A valine set between a proline and a cysteine marked one loop of the site on the target, the cysteine-rich KTR protein from Lachnoanaerobaculum. Structures and binding effects were all predicted by computation, with no experimental measurements.

Target: MERKEENKIYSMPLLKNIGLQAVGKKGWKLTQCPVCGCKCFETPQARVLRDLKYVGMCTECMLRKRFCNKGVSNAN

Starting antibody Fv: VH: QVQLVQSGAEVKKPGSSVKVSCKASGYTFRDYGIHWVRQAPGQGLEWIGWIELKYGMLEYNEKFKGKATITADESTNTAYMELSSLRSEDTAVYYCARKYTGFILDYWGQGTLVTVSS VL: DIQMTQSPSTLSASVGDRVTITCRSSQSIYLSDGISSVEWYQQKPGKAPKLLIYKASNLQSGVPARFSGSGSGTEFTLTISSLQPDDFATYYCFQGSERPATFGQGTKVEVK

H: and L: mark the binder's heavy and light chains, and unprefixed residues are the target's. Numbering is sequential along each chain.

## Round 1: L:I29L

L:I29L altered CDR-L1 of the starting design, which had no reliable pose from which to read contacts. The prediction was that it may render the binder far more potent, and it became the running best. L:Leu29 only grazed Lys39, too little to explain the gain. Moving the side-chain branch away from the backbone may have let the loop settle.

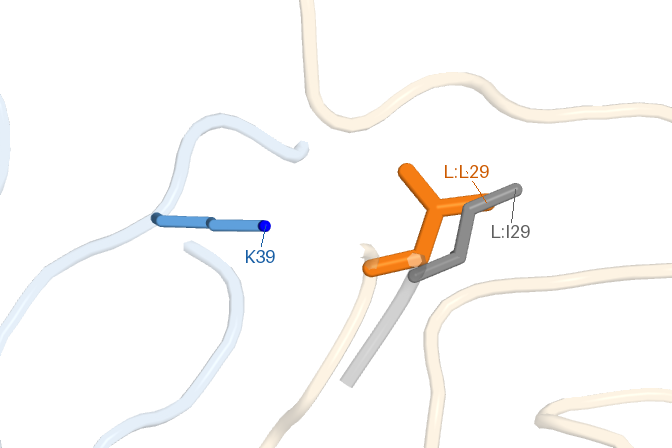
L:I29L near Lys39, with the old side chain gray, the new one orange and target residues blue. Only one of the repeated predictions is pictured each time, with dashes for its possible hydrogen bonds; only those that persist from model to model count as bonds in the text.

## Round 2: H:Y32H and L:V38L

H:Y32H in CDR-H1 and L:V38L in CDR-L1 replaced residues with no lasting target contact. The pair was computed to be favorable and was carried forward. Neither new residue engaged the target, but L:Leu31 now met Lys39 and L:Asp33 met Lys29. An indirect effect on loop shape seemed likely, attributable to neither replacement alone.

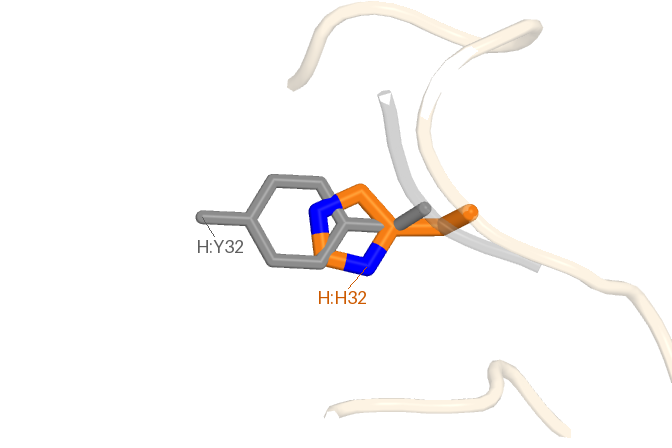
H:Y32H, with no target residue near enough to draw.

## Round 3: H:G102I

H:G102I replaced a CDR-H3 glycine that shared a backbone hydrogen bond with Pro34. With it, the modelled binder gripped far worse, and it was dropped. The pose was different, with H:Ile102 against Asn17 and Leu63 and its backbone bonded to Glu60. The close approach to Pro34 probably left no room for a branched side chain.

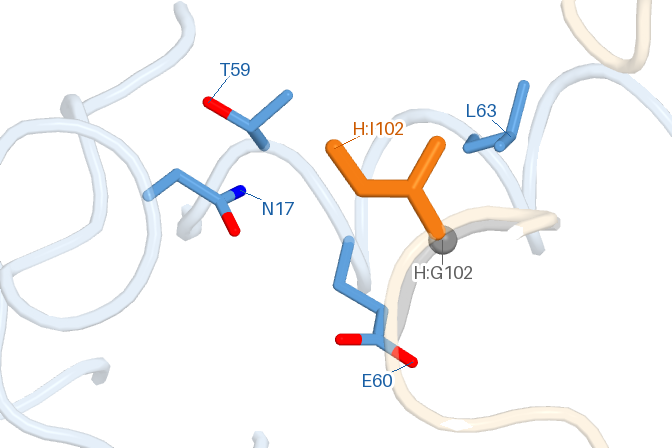
H:G102I with Asn17, Thr59, Glu60 and Leu63, the old binder overlaid on the new pose.

## Round 4: H:E52L

H:E52L replaced a CDR-H2 glutamate that just brushed Val35. It was predicted to make the binder more potent and joined the running best. Leucine also made only light contact, but H:Lys99 now rested against Val35 and H:Met57 against Lys65. Exchanging a charge for a nonpolar side chain beside the valine plausibly helped the neighbors close in.

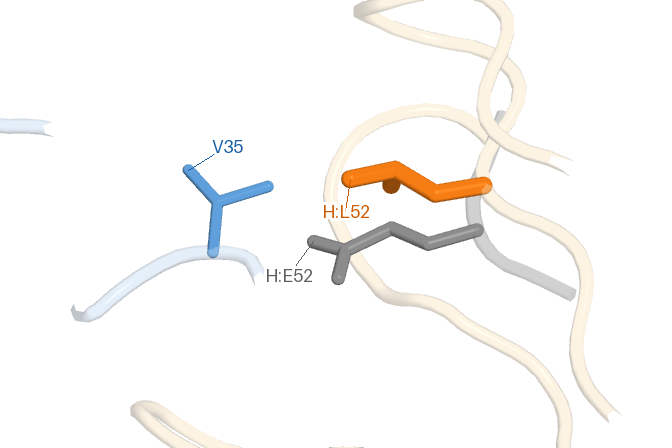
H:E52L beside Val35.

## Round 5: L:E98D

L:E98D shortened a CDR-L3 acid that grazed Lys39. It had essentially no predicted effect and was not kept. L:Asp98 formed a salt bridge with Lys39, but the cost of shedding water may have cancelled the attraction.

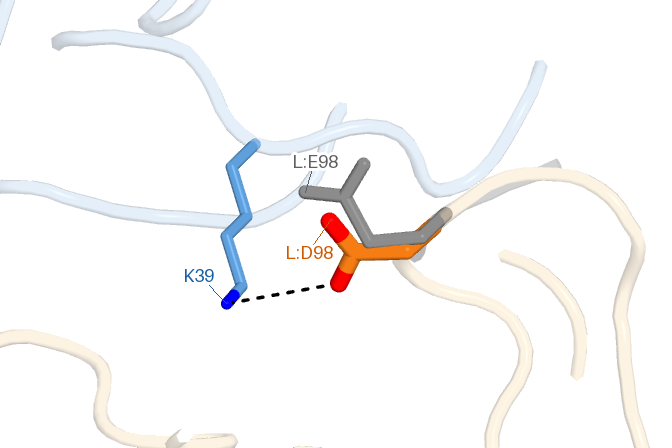
L:E98D beside Lys39.

## Round 6: L:Y30F and L:S97E

L:Y30F changed a CDR-L1 tyrosine lightly touching Leu30 and Lys39, and L:S97E a CDR-L3 serine lying against Gln32 and Lys39. With both, the modelled grip was about the same, so the running best stood. L:Phe30 leaned on Leu30 and made a backbone hydrogen bond to Lys39, while L:Glu97 salt-bridged that lysine but left Gln32. Gains and losses may have balanced.

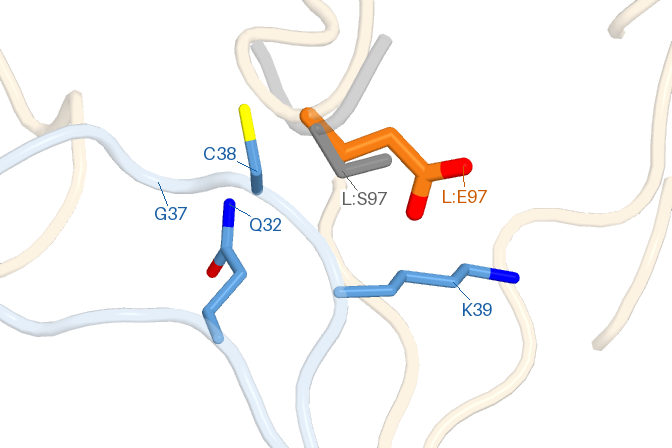
L:S97E with Gln32, Gly37, Cys38 and Lys39.

## Round 7: H:L53R and L:R99N

H:L53R replaced a CDR-H2 leucine covering Gly71 and Val72, and L:R99N a CDR-L3 arginine hydrogen-bonded to the Cys36 backbone. The pair was predicted to leave the binder far less potent and was discarded. H:Arg53 merely skimmed Cys68, L:Asn99 had no lasting contact, and the H:Met57–Lys65 and L:Ser97–Gln32 contacts disappeared. Arginine probably suited the nonpolar patch poorly and asparagine may have been too short, but their effects were not separated.

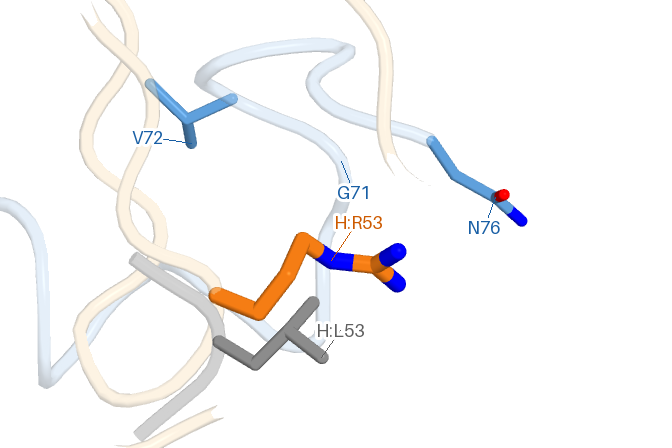
H:L53R with Gly71, Val72 and Asn76.

## Round 8: H:Y55R and L:D33E

H:Y55R replaced a CDR-H2 tyrosine nestled among Val35, Met57, Lys65 and Phe67, its backbone bonded to that of Arg66. L:D33E lengthened the CDR-L1 aspartate salt-bridged to Lys29. The combination was computed to be strongly unfavorable and was dropped. No reliable pose emerged. Putting a positive charge in the ring's largely hydrophobic niche was a plausible cause, though untested alone.

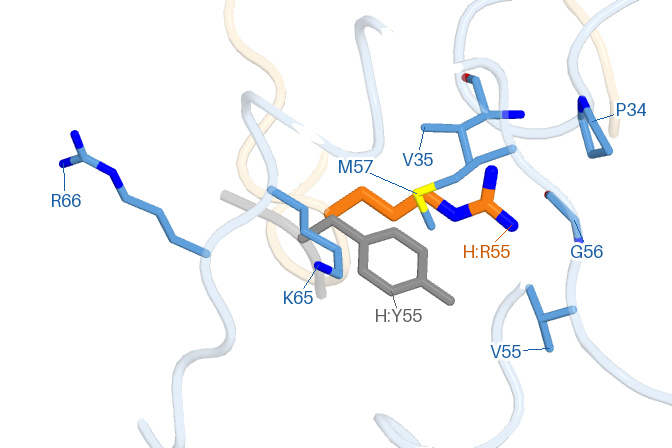
H:Y55R overlaid on the earlier pose, near Pro34, Val35, Val55, Met57, Lys65 and Arg66.

## Round 9: H:L52A and L:L29I

H:L52A trimmed the leucine brushing Val35, and L:L29I restored isoleucine where leucine grazed Lys39. With these, the predicted grip was far worse, and both leucines stayed. L:Ile29 still grazed Lys39, but H:Ala52 lost touch and the pose shifted. H:Trp50 left Val35, and H:Met57 left Val35 and Cys61, despite new polar contacts from H:Gly56 to Arg64 and L:Glu98 to Lys39. Either leucine may have been supporting its loop, as round 1 had suggested for L:Leu29.

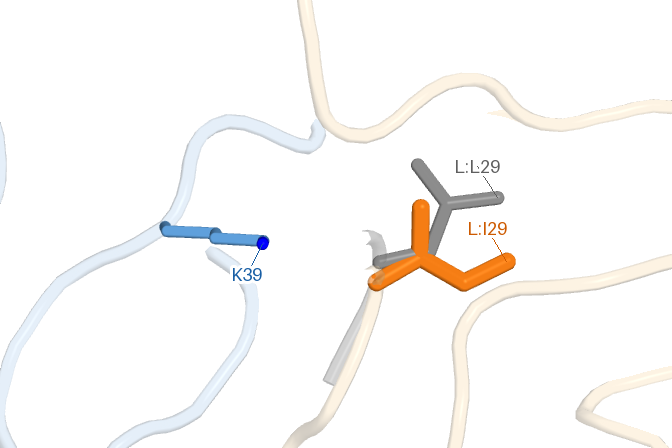
L:L29I near Lys39.

## Round 10: L:L31W and L:S32A

In CDR-L1, L:L31W enlarged a leucine lying along Leu30, Thr31 and Gln32. L:S32A changed a serine that contacted Lys29 and Leu30 and bonded to the Leu30 backbone through both backbone and hydroxyl. The pair was predicted to make the binder far less potent and was set aside. L:Trp31 kept the leucine's partners and added Lys39, but L:Ala32 only skimmed Val23 and Leu30, and L:Ser97 left Gln32. Either the missing hydroxyl or the bulky ring could have loosened the loop from this strand.

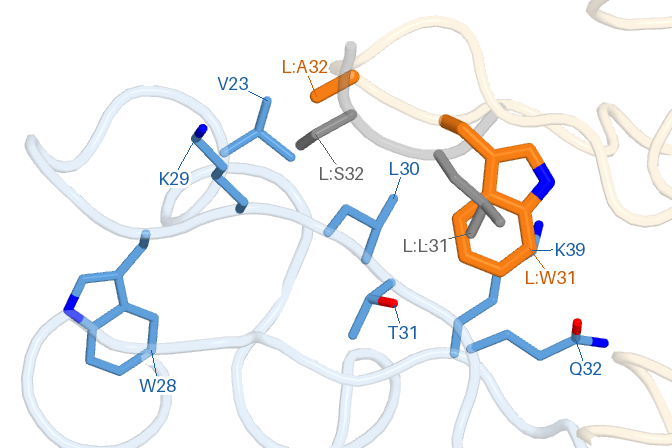
L:L31W and L:S32A with Val23, Trp28, Lys29, Leu30, Thr31, Gln32 and Lys39.

## Round 11: L:K55H

L:K55H replaced a CDR-L2 lysine that just reached Gln32. Its computed effect was negligible, and it was not adopted. L:His55 hydrogen-bonded to Gln32 while L:Ser32 lost its packing against Leu30, possibly an even trade.

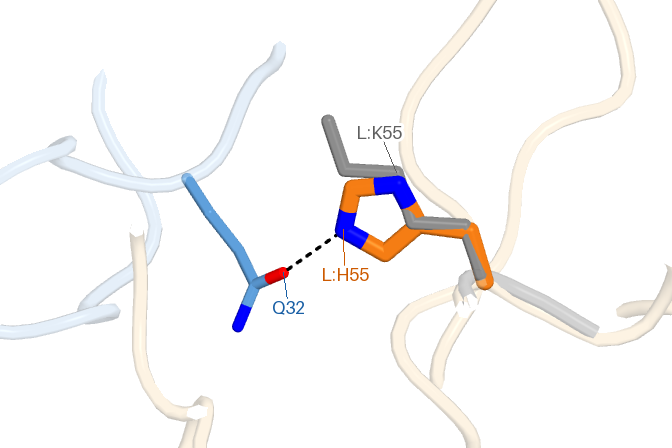
L:K55H beside Gln32.

## Round 12: H:I51V

H:I51V shortened a CDR-H2 isoleucine in faint contact with Val72. With it, the modelled binder gripped about as well as the running best, which was retained. Both H:Val51 and H:Leu58 now lay against Val72, so extra packing there apparently added little.

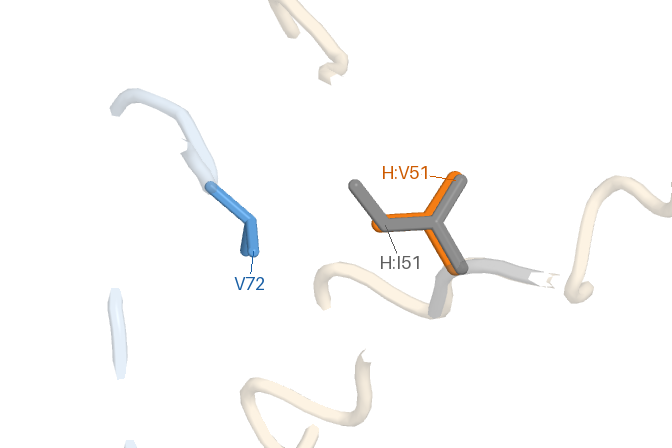
H:I51V beside Val72.

## Round 13: L:D33Q

L:D33Q neutralized the aspartate salt-bridged to Lys29. Predicted potency was about equal, and the replacement was not kept. L:Gln33 made no lasting contact, and L:Ser32 lost its packing with Lys29 and Leu30 and its backbone-to-backbone bond. These contacts therefore seemed dispensable, pointing toward the tyrosine in round 8.

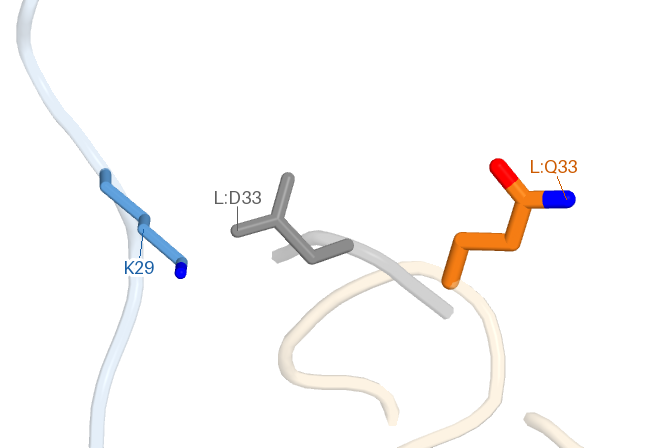
L:D33Q near Lys29.

## Round 14: H:F103S and L:S32E

H:F103S removed a CDR-H3 ring resting on Cys36, and L:S32E replaced the serine bonded to Leu30. Together they were computed to be highly unfavorable and were dropped. The pose shifted, leaving H:Ser103 out of contact and L:Glu32 against Cys36 and Cys38. H:Met57 and H:Lys99 lost their packing on Val35, and H:Met57 also left Lys65. Losing nonpolar cover over Cys36 may have contributed, as may the longer, charged glutamate.

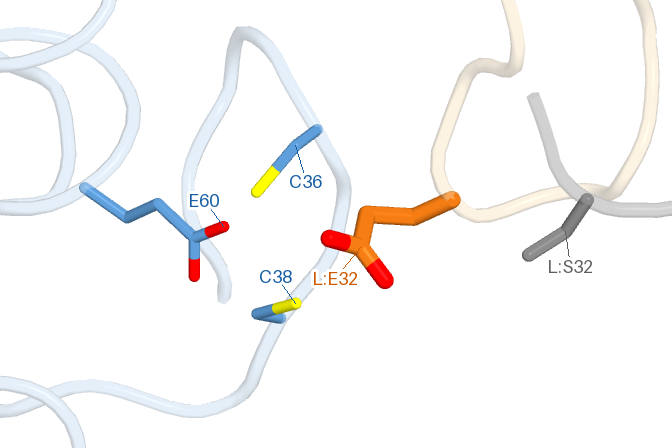
L:S32E with Cys36, Cys38 and Glu60, the old binder overlaid on the new pose.

## Round 15: L:G96L

L:G96L added a side chain to a CDR-L3 glycine skimming Gln32, Cys36 and Gly37. With it, the predicted grip was worse, so glycine stayed. L:Leu96 only brushed Cys36 and Gly37, and L:Arg99 gained contact with Cys38. H:Phe103 moved from Cys36 to Gln32, and H:Lys99 lost its Pro34 bond and Val35 packing. The added bulk probably displaced neighboring CDR-H3.

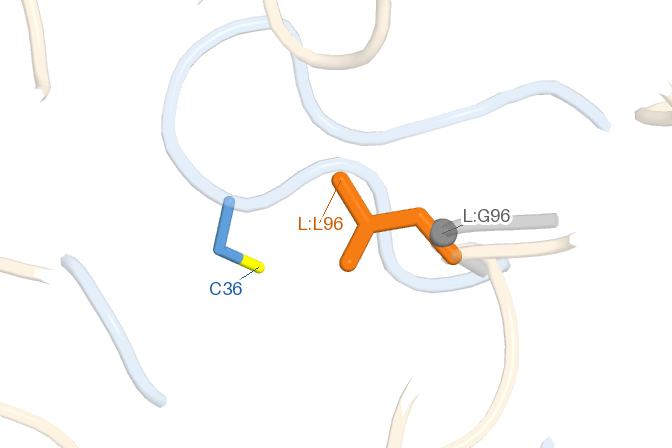
L:G96L beside Cys36.

## Round 16: H:Y55N and L:D33I

H:Y55N replaced the tyrosine among Val35, Met57, Lys65 and Phe67, while L:D33I replaced the aspartate paired with Lys29. The binder was predicted to be far less potent, and neither was kept. Again no dependable pose emerged. Since round 13 had tolerated losing the salt bridge, the missing ring was the likelier cause, although isoleucine was never tried alone.

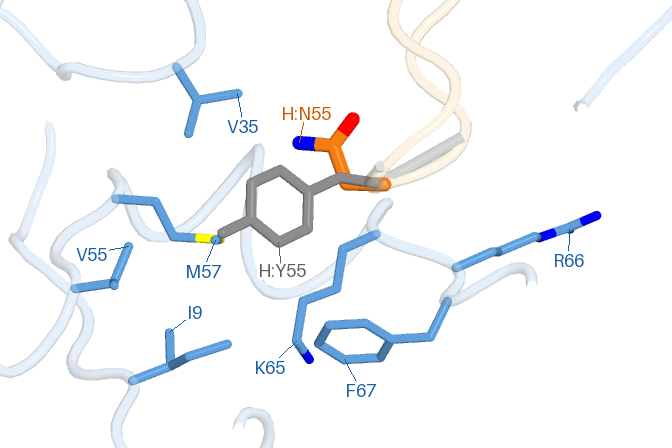
H:Y55N overlaid on the earlier pose, near Ile9, Val35, Val55, Met57, Lys65, Arg66 and Phe67.

## Round 17: H:R30Y and H:L58R

H:R30Y replaced a CDR-H1 arginine hydrogen-bonded to the Cys68 backbone, and H:L58R a CDR-H2 leucine whose backbone bonded to Arg64. The pair had no appreciable computed effect and was not adopted. Both bonds went, with H:Tyr30 meeting Arg3 and H:Arg58 grazing Arg64 and Ala75. These positions seemed tolerant, unless opposing effects cancelled.

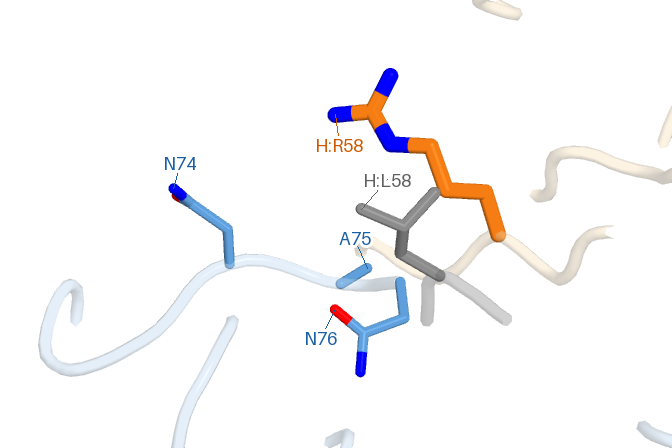
H:L58R with Asn74, Ala75 and Asn76.

## Round 18: H:K99Q

H:K99Q replaced the CDR-H3 lysine that lay against Val35 and hydrogen-bonded to the Pro34 and Val35 backbones. With it, the modelled binder gripped worse, and lysine stayed. H:Gln99 kept only the Val35 bond, and although H:Thr101 took up Pro34, H:Met57 left Lys65. Lysine's longer chain and charged tip probably fitted this loop better.

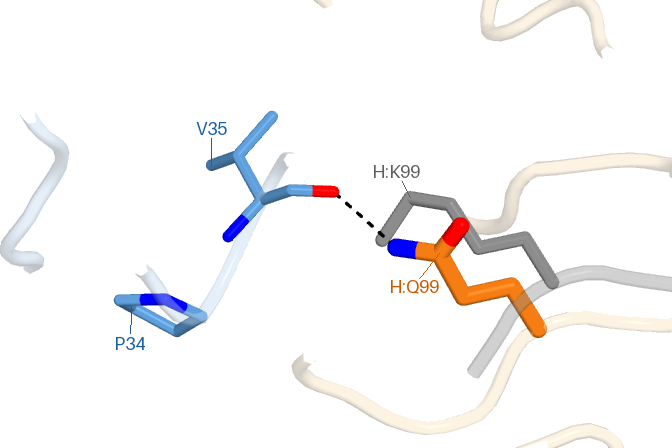
H:K99Q with Pro34 and Val35.

## What the predictions favored

The overall best came from round 4 and carried L:I29L, H:Y32H, L:V38L and H:E52L. Its predicted binding was far better than the start's, with moderate confidence in the interface.

Final design: VH: QVQLVQSGAEVKKPGSSVKVSCKASGYTFRDHGIHWVRQAPGQGLEWIGWILLKYGMLEYNEKFKGKATITADESTNTAYMELSSLRSEDTAVYYCARKYTGFILDYWGQGTLVTVSS VL: DIQMTQSPSTLSASVGDRVTITCRSSQSLYLSDGISSLEWYQQKPGKAPKLLIYKASNLQSGVPARFSGSGSGTEFTLTISSLQPDDFATYYCFQGSERPATFGQGTKVEVK

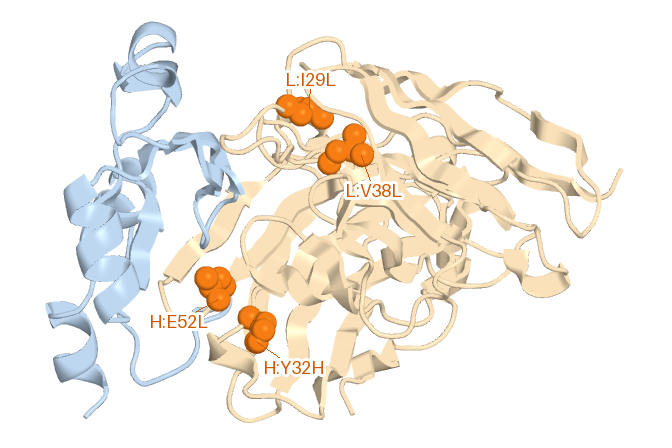
The final complex, with the target pale blue, the binder pale orange and changed side chains as orange spheres.

The predictions favored enclosing Pro34, Val35 and Cys36. Lysine at H:99 and glycines at H:102 and L:96 each beat the one alternative tried. Leucine was preferred at H:52 and L:29 despite scant direct contact. H:Trp50 and H:Met57 supplied nonpolar cover but were never varied.

Paired replacements suggested, less firmly, keeping aromatic rings at H:55 and H:103, leucine at H:53 over Gly71 and Val72, and arginine at L:99 to reach the Cys36 backbone. Along the Lys29–Gln32 strand, they favored leucine at L:31 and a small hydroxyl side chain at L:32.

Salt bridges to Lys29 or Lys39 brought no clear predicted benefit. The changes to avoid were bulk at the two glycines and, probably, polar or charged side chains in place of the hydrophobic residues around Val35 and Cys36.